# Side-chain swaps in a nanobody designed against AF_0554

The target was the putative sulfur carrier protein AF_0554.

Target sequence: MITMSRRAESRQIEANEVLDIRGEVCPFTFIETKLKLEEMKSGEILRVIIDHEPAVRDVPRSVEQEGHEVLSVEKVGEKEWSILIKKK

Starting nanobody, numbered sequentially along the chain: QGQLVESGGGLVQPGGSLRLSCADAGDSFGLSRMAWYRQAPGKERELVARIASGGGTRYADFVKGRFTISRDNAKSTLYLQMNSLKPEDTAMYYCARRELGSSEYAYWGQGTRVTVSA

This is the structural model for those sequences.
Amino acid sequence: MITMSRRAESRQIEANEVLDIRGEVCPFTFIETKLKLEEMKSGEILRVIIDHEPAVRDVPRSVEQEGHEVLSVEKVGEKEWSILIKKK
Amino acid sequence: QGQLVESGGGLVQPGGSLRLSCADAGDSFGLSRMAWYRQAPGKERELVARIASGGGTRYADFVKGRFTISRDNAKSTLYLQMNSLKPEDTAMYYCARRELGSSEYAYWGQGTRVTVSA
Repeated sequence: MITMSRRAESRQIEANEVLDIRGEVCPFTFIETKLKLEEMKSGEILRVIIDHEPAVRDVPRSVEQEGHEVLSVEKVGEKEWSILIKKK
Repeated sequence: QGQLVESGGGLVQPGGSLRLSCADAGDSFGLSRMAWYRQAPGKERELVARIASGGGTRYADFVKGRFTISRDNAKSTLYLQMNSLKPEDTAMYYCARRELGSSEYAYWGQGTRVTVSA
């Protein structure tokens, strides 16, 4: 069950890795995220920074379909979002 | 060599234009993220412009619409069109490439010098 406490926790969570892919569009937003997650260890947390609005929905959906856990999706600027993902 | 090679630098008067080129022989050029950086004497290297795999671009604030980053995948070449050049644009200009999924630019050229003076 994903709740409001999960979103509040994401603002306090220190990510193991940060991937800044602002300027990318789909499908490269997902491709980049997938490739980064593949080099990470199970349980590690990745913060992905995007500025392509369709990816805000598509990246979380796609990584969850591959078995990872999306901890938060938050708008952090006028045209910027931060996605926290826990590697399966 | 199989490394990035910049060209097109030179001496130009203020208000002038230059077009920098960067040849990249990598097989995944169109999927790679590319950027132009510059380093003026006594200063740290700074981002000028970057282009994403999907073609999205970002520019440093000091560019203010004067420069345009682009690429030609058929020629495996990255470009920086520089217009309305100012003396403060004087620097060594480098192209850089990072692979998909990487957080760091791992591949760099030797640079091409741009001098803007009367």

All structures and binding effects described here were computed; none was measured.

1. L100F/S102V altered the binder's CDR3, where L100 rested against target E32 and S102 grazed target L19 and E32. Introducing the pair was predicted to lower binding, and the starting design remained the reference, the best design so far. The variant could not be placed reliably on the target, and neither swap could be blamed individually.

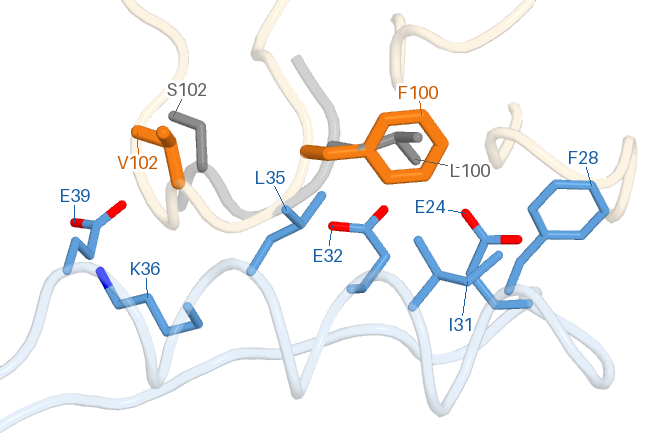
L100F/S102V near target F28, I31, E32 and L35, with old side chains in gray, new ones in orange and target residues in blue. The close-ups each come from a single predicted structure, whose polar contacts are dashed; the text follows the consensus of the predictions, so the two can differ.

2. S53G removed a CDR2 serine that lay against target F28 and hydrogen-bonded to target E24 through both backbone and side chain. The binder with S53G underperformed the reference in the prediction. No dependable pose emerged, possibly because glycine gave up the side-chain contacts and loosened the loop.

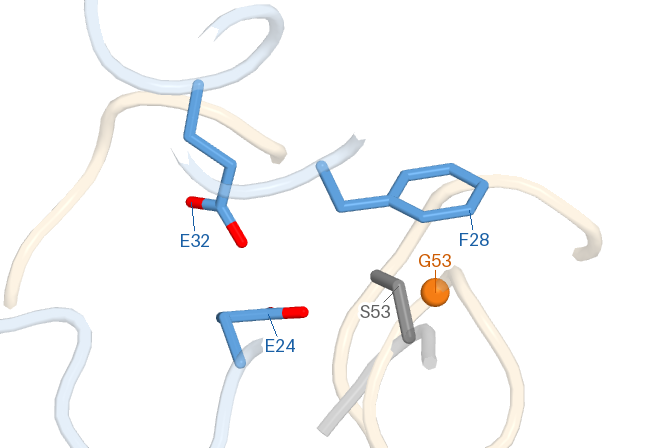
S53G with target E24, F28 and E32.

3. E99H replaced a CDR3 glutamate that only brushed target E32. Relative to the reference, predicted binding deteriorated. The modelled complex was uncertain, and so slight an original contact did not explain the loss.

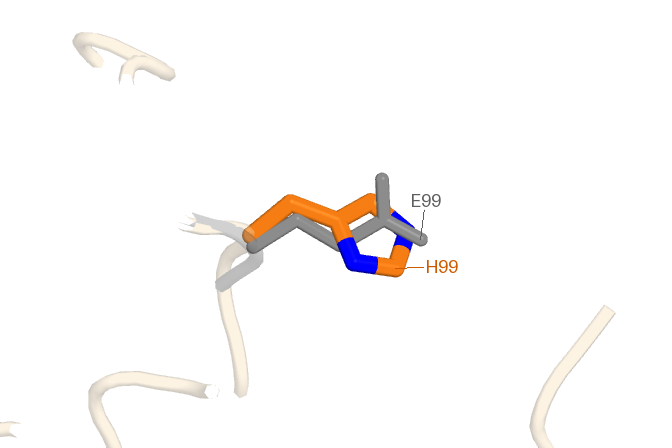
E99H, with no target residue near enough to be drawn.

4. S102R exchanged the CDR3 serine that grazed target L19 and E32. Introducing it was predicted to raise binding, and the variant became the reference. R102 formed a salt bridge with target E39, suggesting that a long, positive side chain reached a helical acid inaccessible to serine. Binder S53 meanwhile lost its side-chain hydrogen bond to target E24.

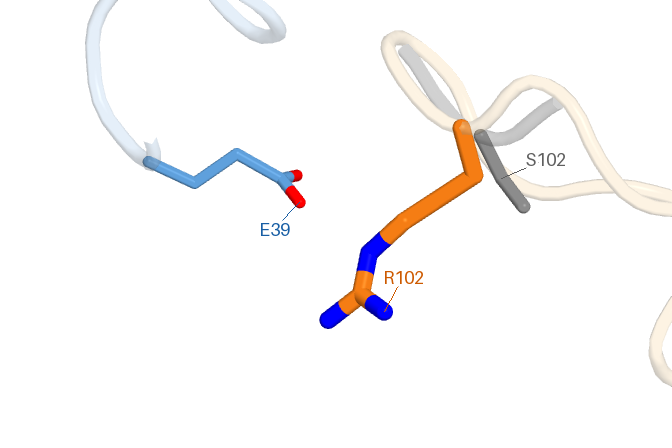
S102R with target E39.

5. G56L/G101T replaced two glycines: G56 in CDR2 lightly touched target G23, and G101 in CDR3 hydrogen-bonded through its backbone to target E32. This binder fell far short of the reference in predicted binding and had no trustworthy pose. A branched threonine may have distorted the bonding backbone, but the swaps were not tested separately.

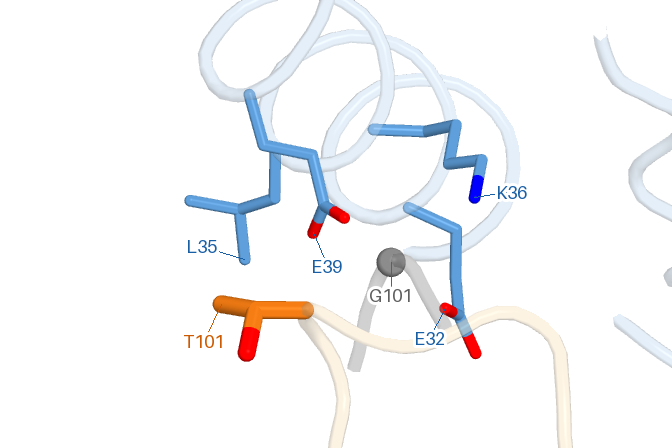
G101T, laid onto the reference pose, with target E32, L35, K36 and E39.

6. S53G/G56N changed CDR2, where S53 contacted target F28 and kept its backbone bond to target E24, while G56 skimmed target G23. Relative to the reference, computed binding deteriorated sharply. The binder's placement was unresolved, as was each swap's share of the loss.

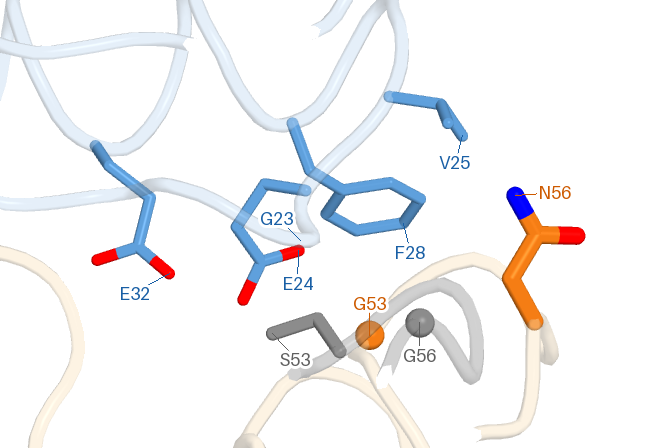
S53G/G56N with target G23, E24, V25, F28 and E32.

7. S53G was made alone, this time with R102 present, removing the side chain beside target F28. Introducing it was predicted to lower binding greatly, and no reliable complex resulted. Losing the serine was therefore sufficient for a large drop in this background, even without G56N.

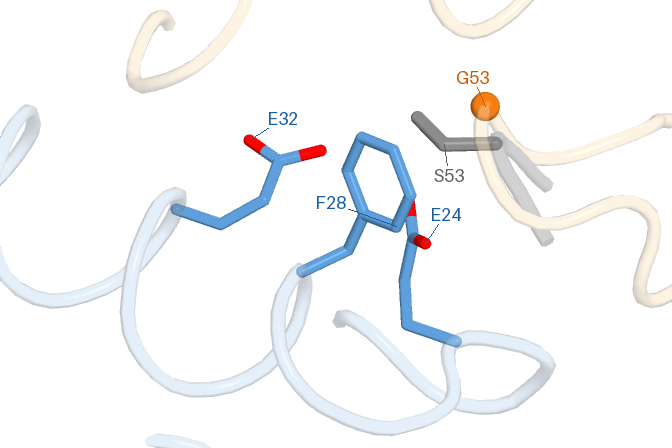
S53G beside target E24, F28 and E32.

8. A52T enlarged a CDR2 alanine that sat against target G23 and E24. The binder with A52T was predicted to underperform the reference. T52 kept those contacts and added a hydrogen bond to E24, while binder R33 gained one to the backbone of target D20. However, binder R50 lost its salt bridge to D20 and its proximity to target R22, and binder R58 stopped packing against R22. The added bulk probably shifted neighboring residues at a cost the new bonds did not repay.

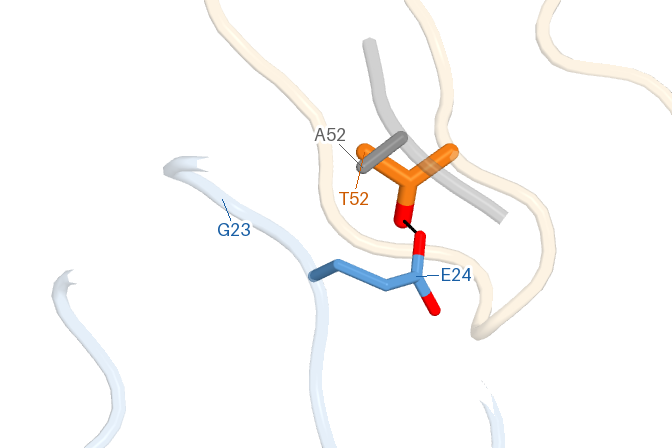
A52T with target G23 and E24.

9. L100Q put a polar amide in place of the CDR3 leucine, which in this reference nestled against target I31, E32 and L35. Predicted binding deteriorated markedly. No convincing pose was found, consistent with this largely hydrophobic stretch of helix preferring a nonpolar partner.

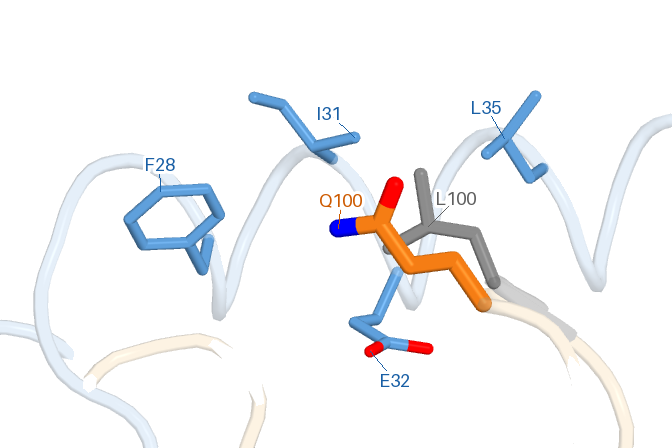
L100Q with target F28, I31, E32 and L35.

10. R50D/S53G combined two CDR2 swaps. R50 formed a salt bridge with target D20 but lay near the like-charged target R22, and S53 contacted target E24 and F28. Introducing the pair was predicted to raise binding, and both swaps entered the reference. D50 made no persistent contact and G53 hardly reached E24, but binder R33 now packed against target I21 and hydrogen-bonded to the backbone of I21 and R22. Salt bridges from binder R58 to target D51 and E80, and from binder R98 to target E32, disappeared. Because S53G alone had harmed the same reference, R50D likely drove the gain, perhaps by relieving repulsion with R22 and letting R33 settle onto the target loop.

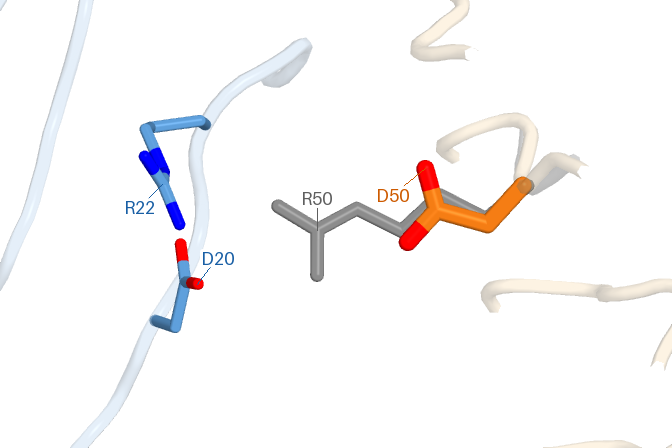
R50D with target D20 and R22.

11. L31F made an aromatic residue of the CDR1 leucine that leaned on target F28. The binder with L31F roughly matched the reference in predicted binding, and the swap was not kept. F31 also met F28, so this contact appeared to accept either hydrophobic side chain.

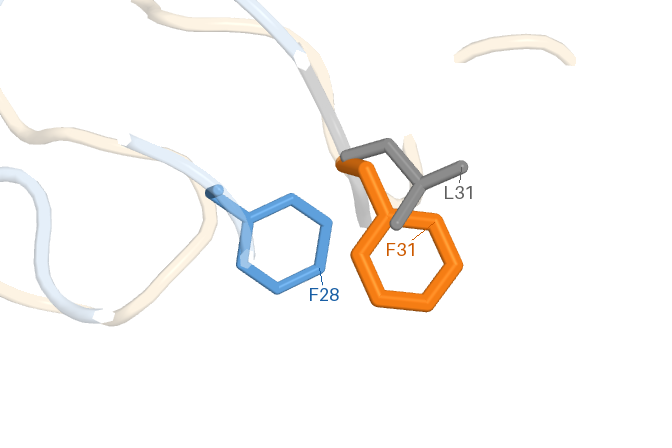
L31F with target F28.

12. R98K conserved the charge of a CDR3 arginine that hydrogen-bonded to the backbone of target D20. Relative to the reference, modelled binding deteriorated severely. K98 scarcely contacted D20, although binder G53 gained a backbone bond to target E24. Charge alone seemed insufficient, as lysine lacks the reach and hydrogen-bonding geometry of arginine's guanidinium group.

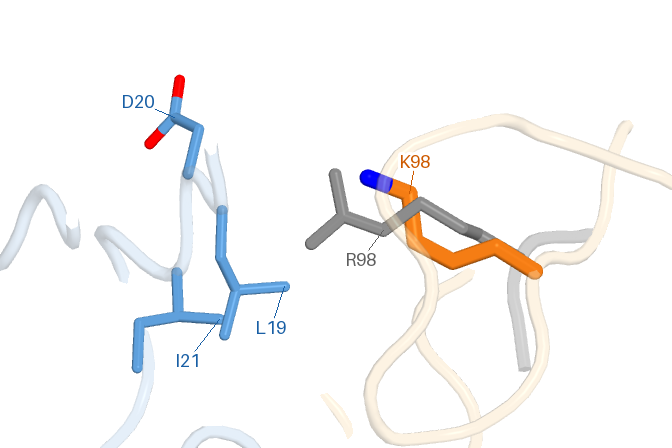
R98K with target L19, D20 and I21.

13. G53I placed a branched hydrophobic residue where the CDR2 glycine made only marginal contact with target E24. Introducing it was predicted to raise binding, and this design became the reference. I53 packed against target F28 and E32 and bonded to E24 through its backbone, while binder L100 picked up contact with target I31. Isoleucine probably filled space beside the aromatic ring and steadied the loop.

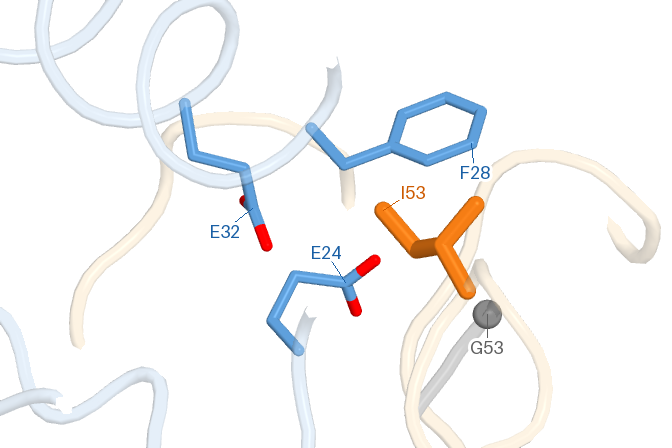
G53I with target E24, F28 and E32.

14. R98E reversed the charge of the arginine bonded to the backbone of target D20. This binder was predicted to trail the reference by a wide margin and could not be positioned with confidence. Glutamate presumably could not donate that hydrogen bond and was repelled by the nearby target acids D20 and E32.

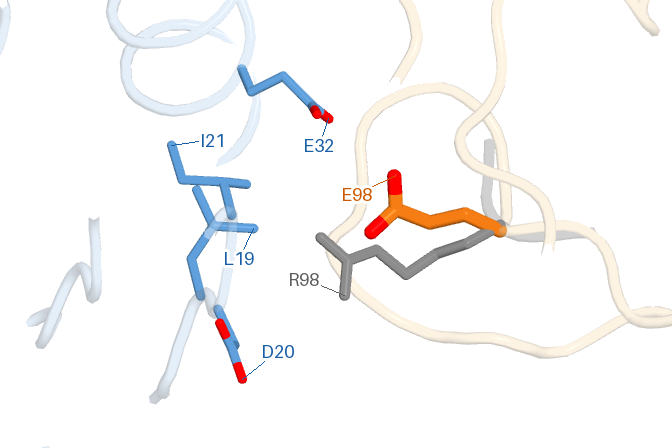
R98E, laid onto the reference pose, with target L19, D20, I21 and E32.

15. S103F replaced a CDR3 serine that hydrogen-bonded to target K36 and the backbone of target V18. Relative to the reference, expected binding deteriorated steeply. F103 traded those bonds for packing against target L19 and K36. Binder R33 and I53 lost their packing against target I21 and E32, respectively, and binder R102 lost its bridge to target E39, suggesting that the ring wedged the surfaces apart.

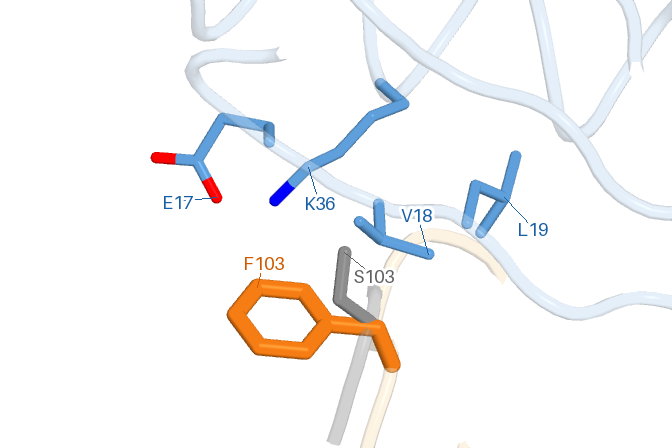
S103F with target E17, V18, L19 and K36.

16. R33Y exchanged the CDR1 arginine that lay against target I21 and bonded to the backbone of target I21 and R22. Introducing it was predicted to lower binding substantially, and no credible pose remained. A rigid, neutral tyrosine probably could not reproduce arginine's hydrogen bonds to this loop.

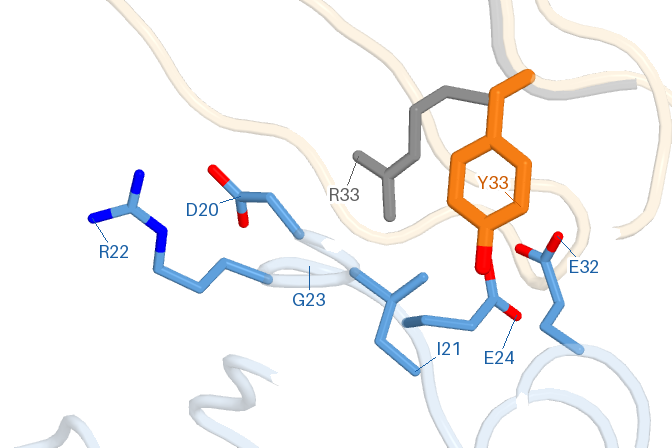
R33Y, laid onto the reference pose, with target D20 through E24 and E32.

17. R33Q/R98G removed both arginines that held the target loop's backbone, R33 at target I21 and R22, and R98 at target D20. The binder with both swaps greatly underperformed the reference in the prediction, and its placement was uncertain. Their contributions could not be separated, though single swaps had shown each position to be sensitive.

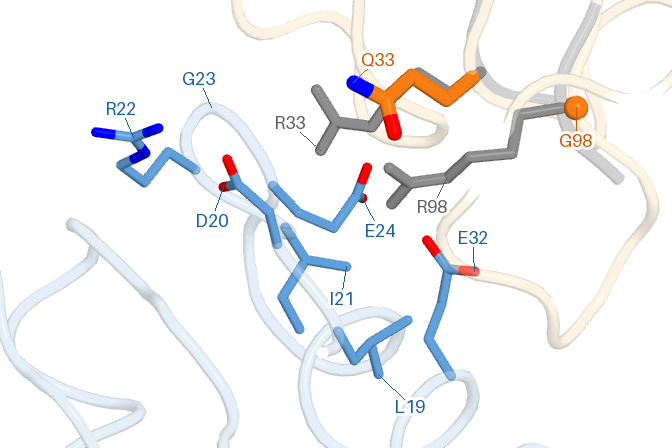
R33Q/R98G, laid onto the reference pose, with target L19 through E24 and E32.

The best design came from trial 13 and carried R50D/S53I/S102R relative to the start. It was predicted to bind far better than the starting nanobody, with a confidently modelled interface.

Final sequence: QGQLVESGGGLVQPGGSLRLSCADAGDSFGLSRMAWYRQAPGKERELVADIAIGGGTRYADFVKGRFTISRDNAKSTLYLQMNSLKPEDTAMYYCARRELGRSEYAYWGQGTRVTVSA

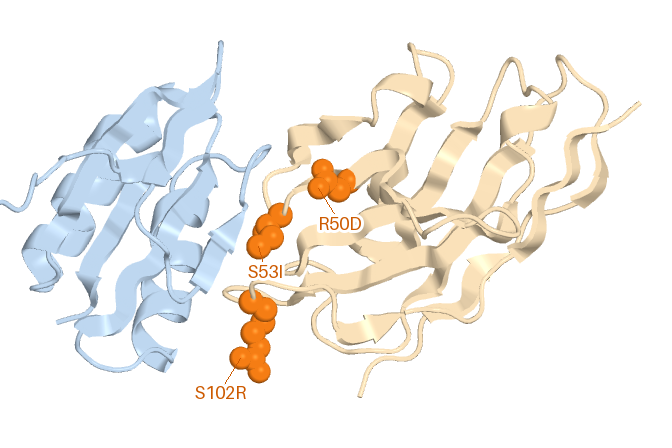
The final complex, with the target in pale blue, the binder in pale orange and side chains that differ from the start as orange spheres.

Overall, the predictions favored a binder that engaged both the target's D20–E24 loop and its neighboring helix. On the loop, they favored arginines at binder positions 33 and 98 to bond with the backbone, a small alanine at 52, and backbone bonds from 53 and 54 to target E24. Aspartate appeared preferable to arginine at binder position 50, near target R22, although it was introduced only alongside S53G.

On the helix, they favored binder I53 against target F28, binder L100 against target I31 and L35, and binder R102 paired with target E39. Binder G101 supplied a backbone bond to target E32, and the small, polar binder S103 linked target V18 and K36. The changes to avoid, by these predictions, were replacing binder R33 or R98 (even with lysine at 98), adding bulk at 52 or 103, making 100 polar, and reducing 53 to glycine without a compensating swap.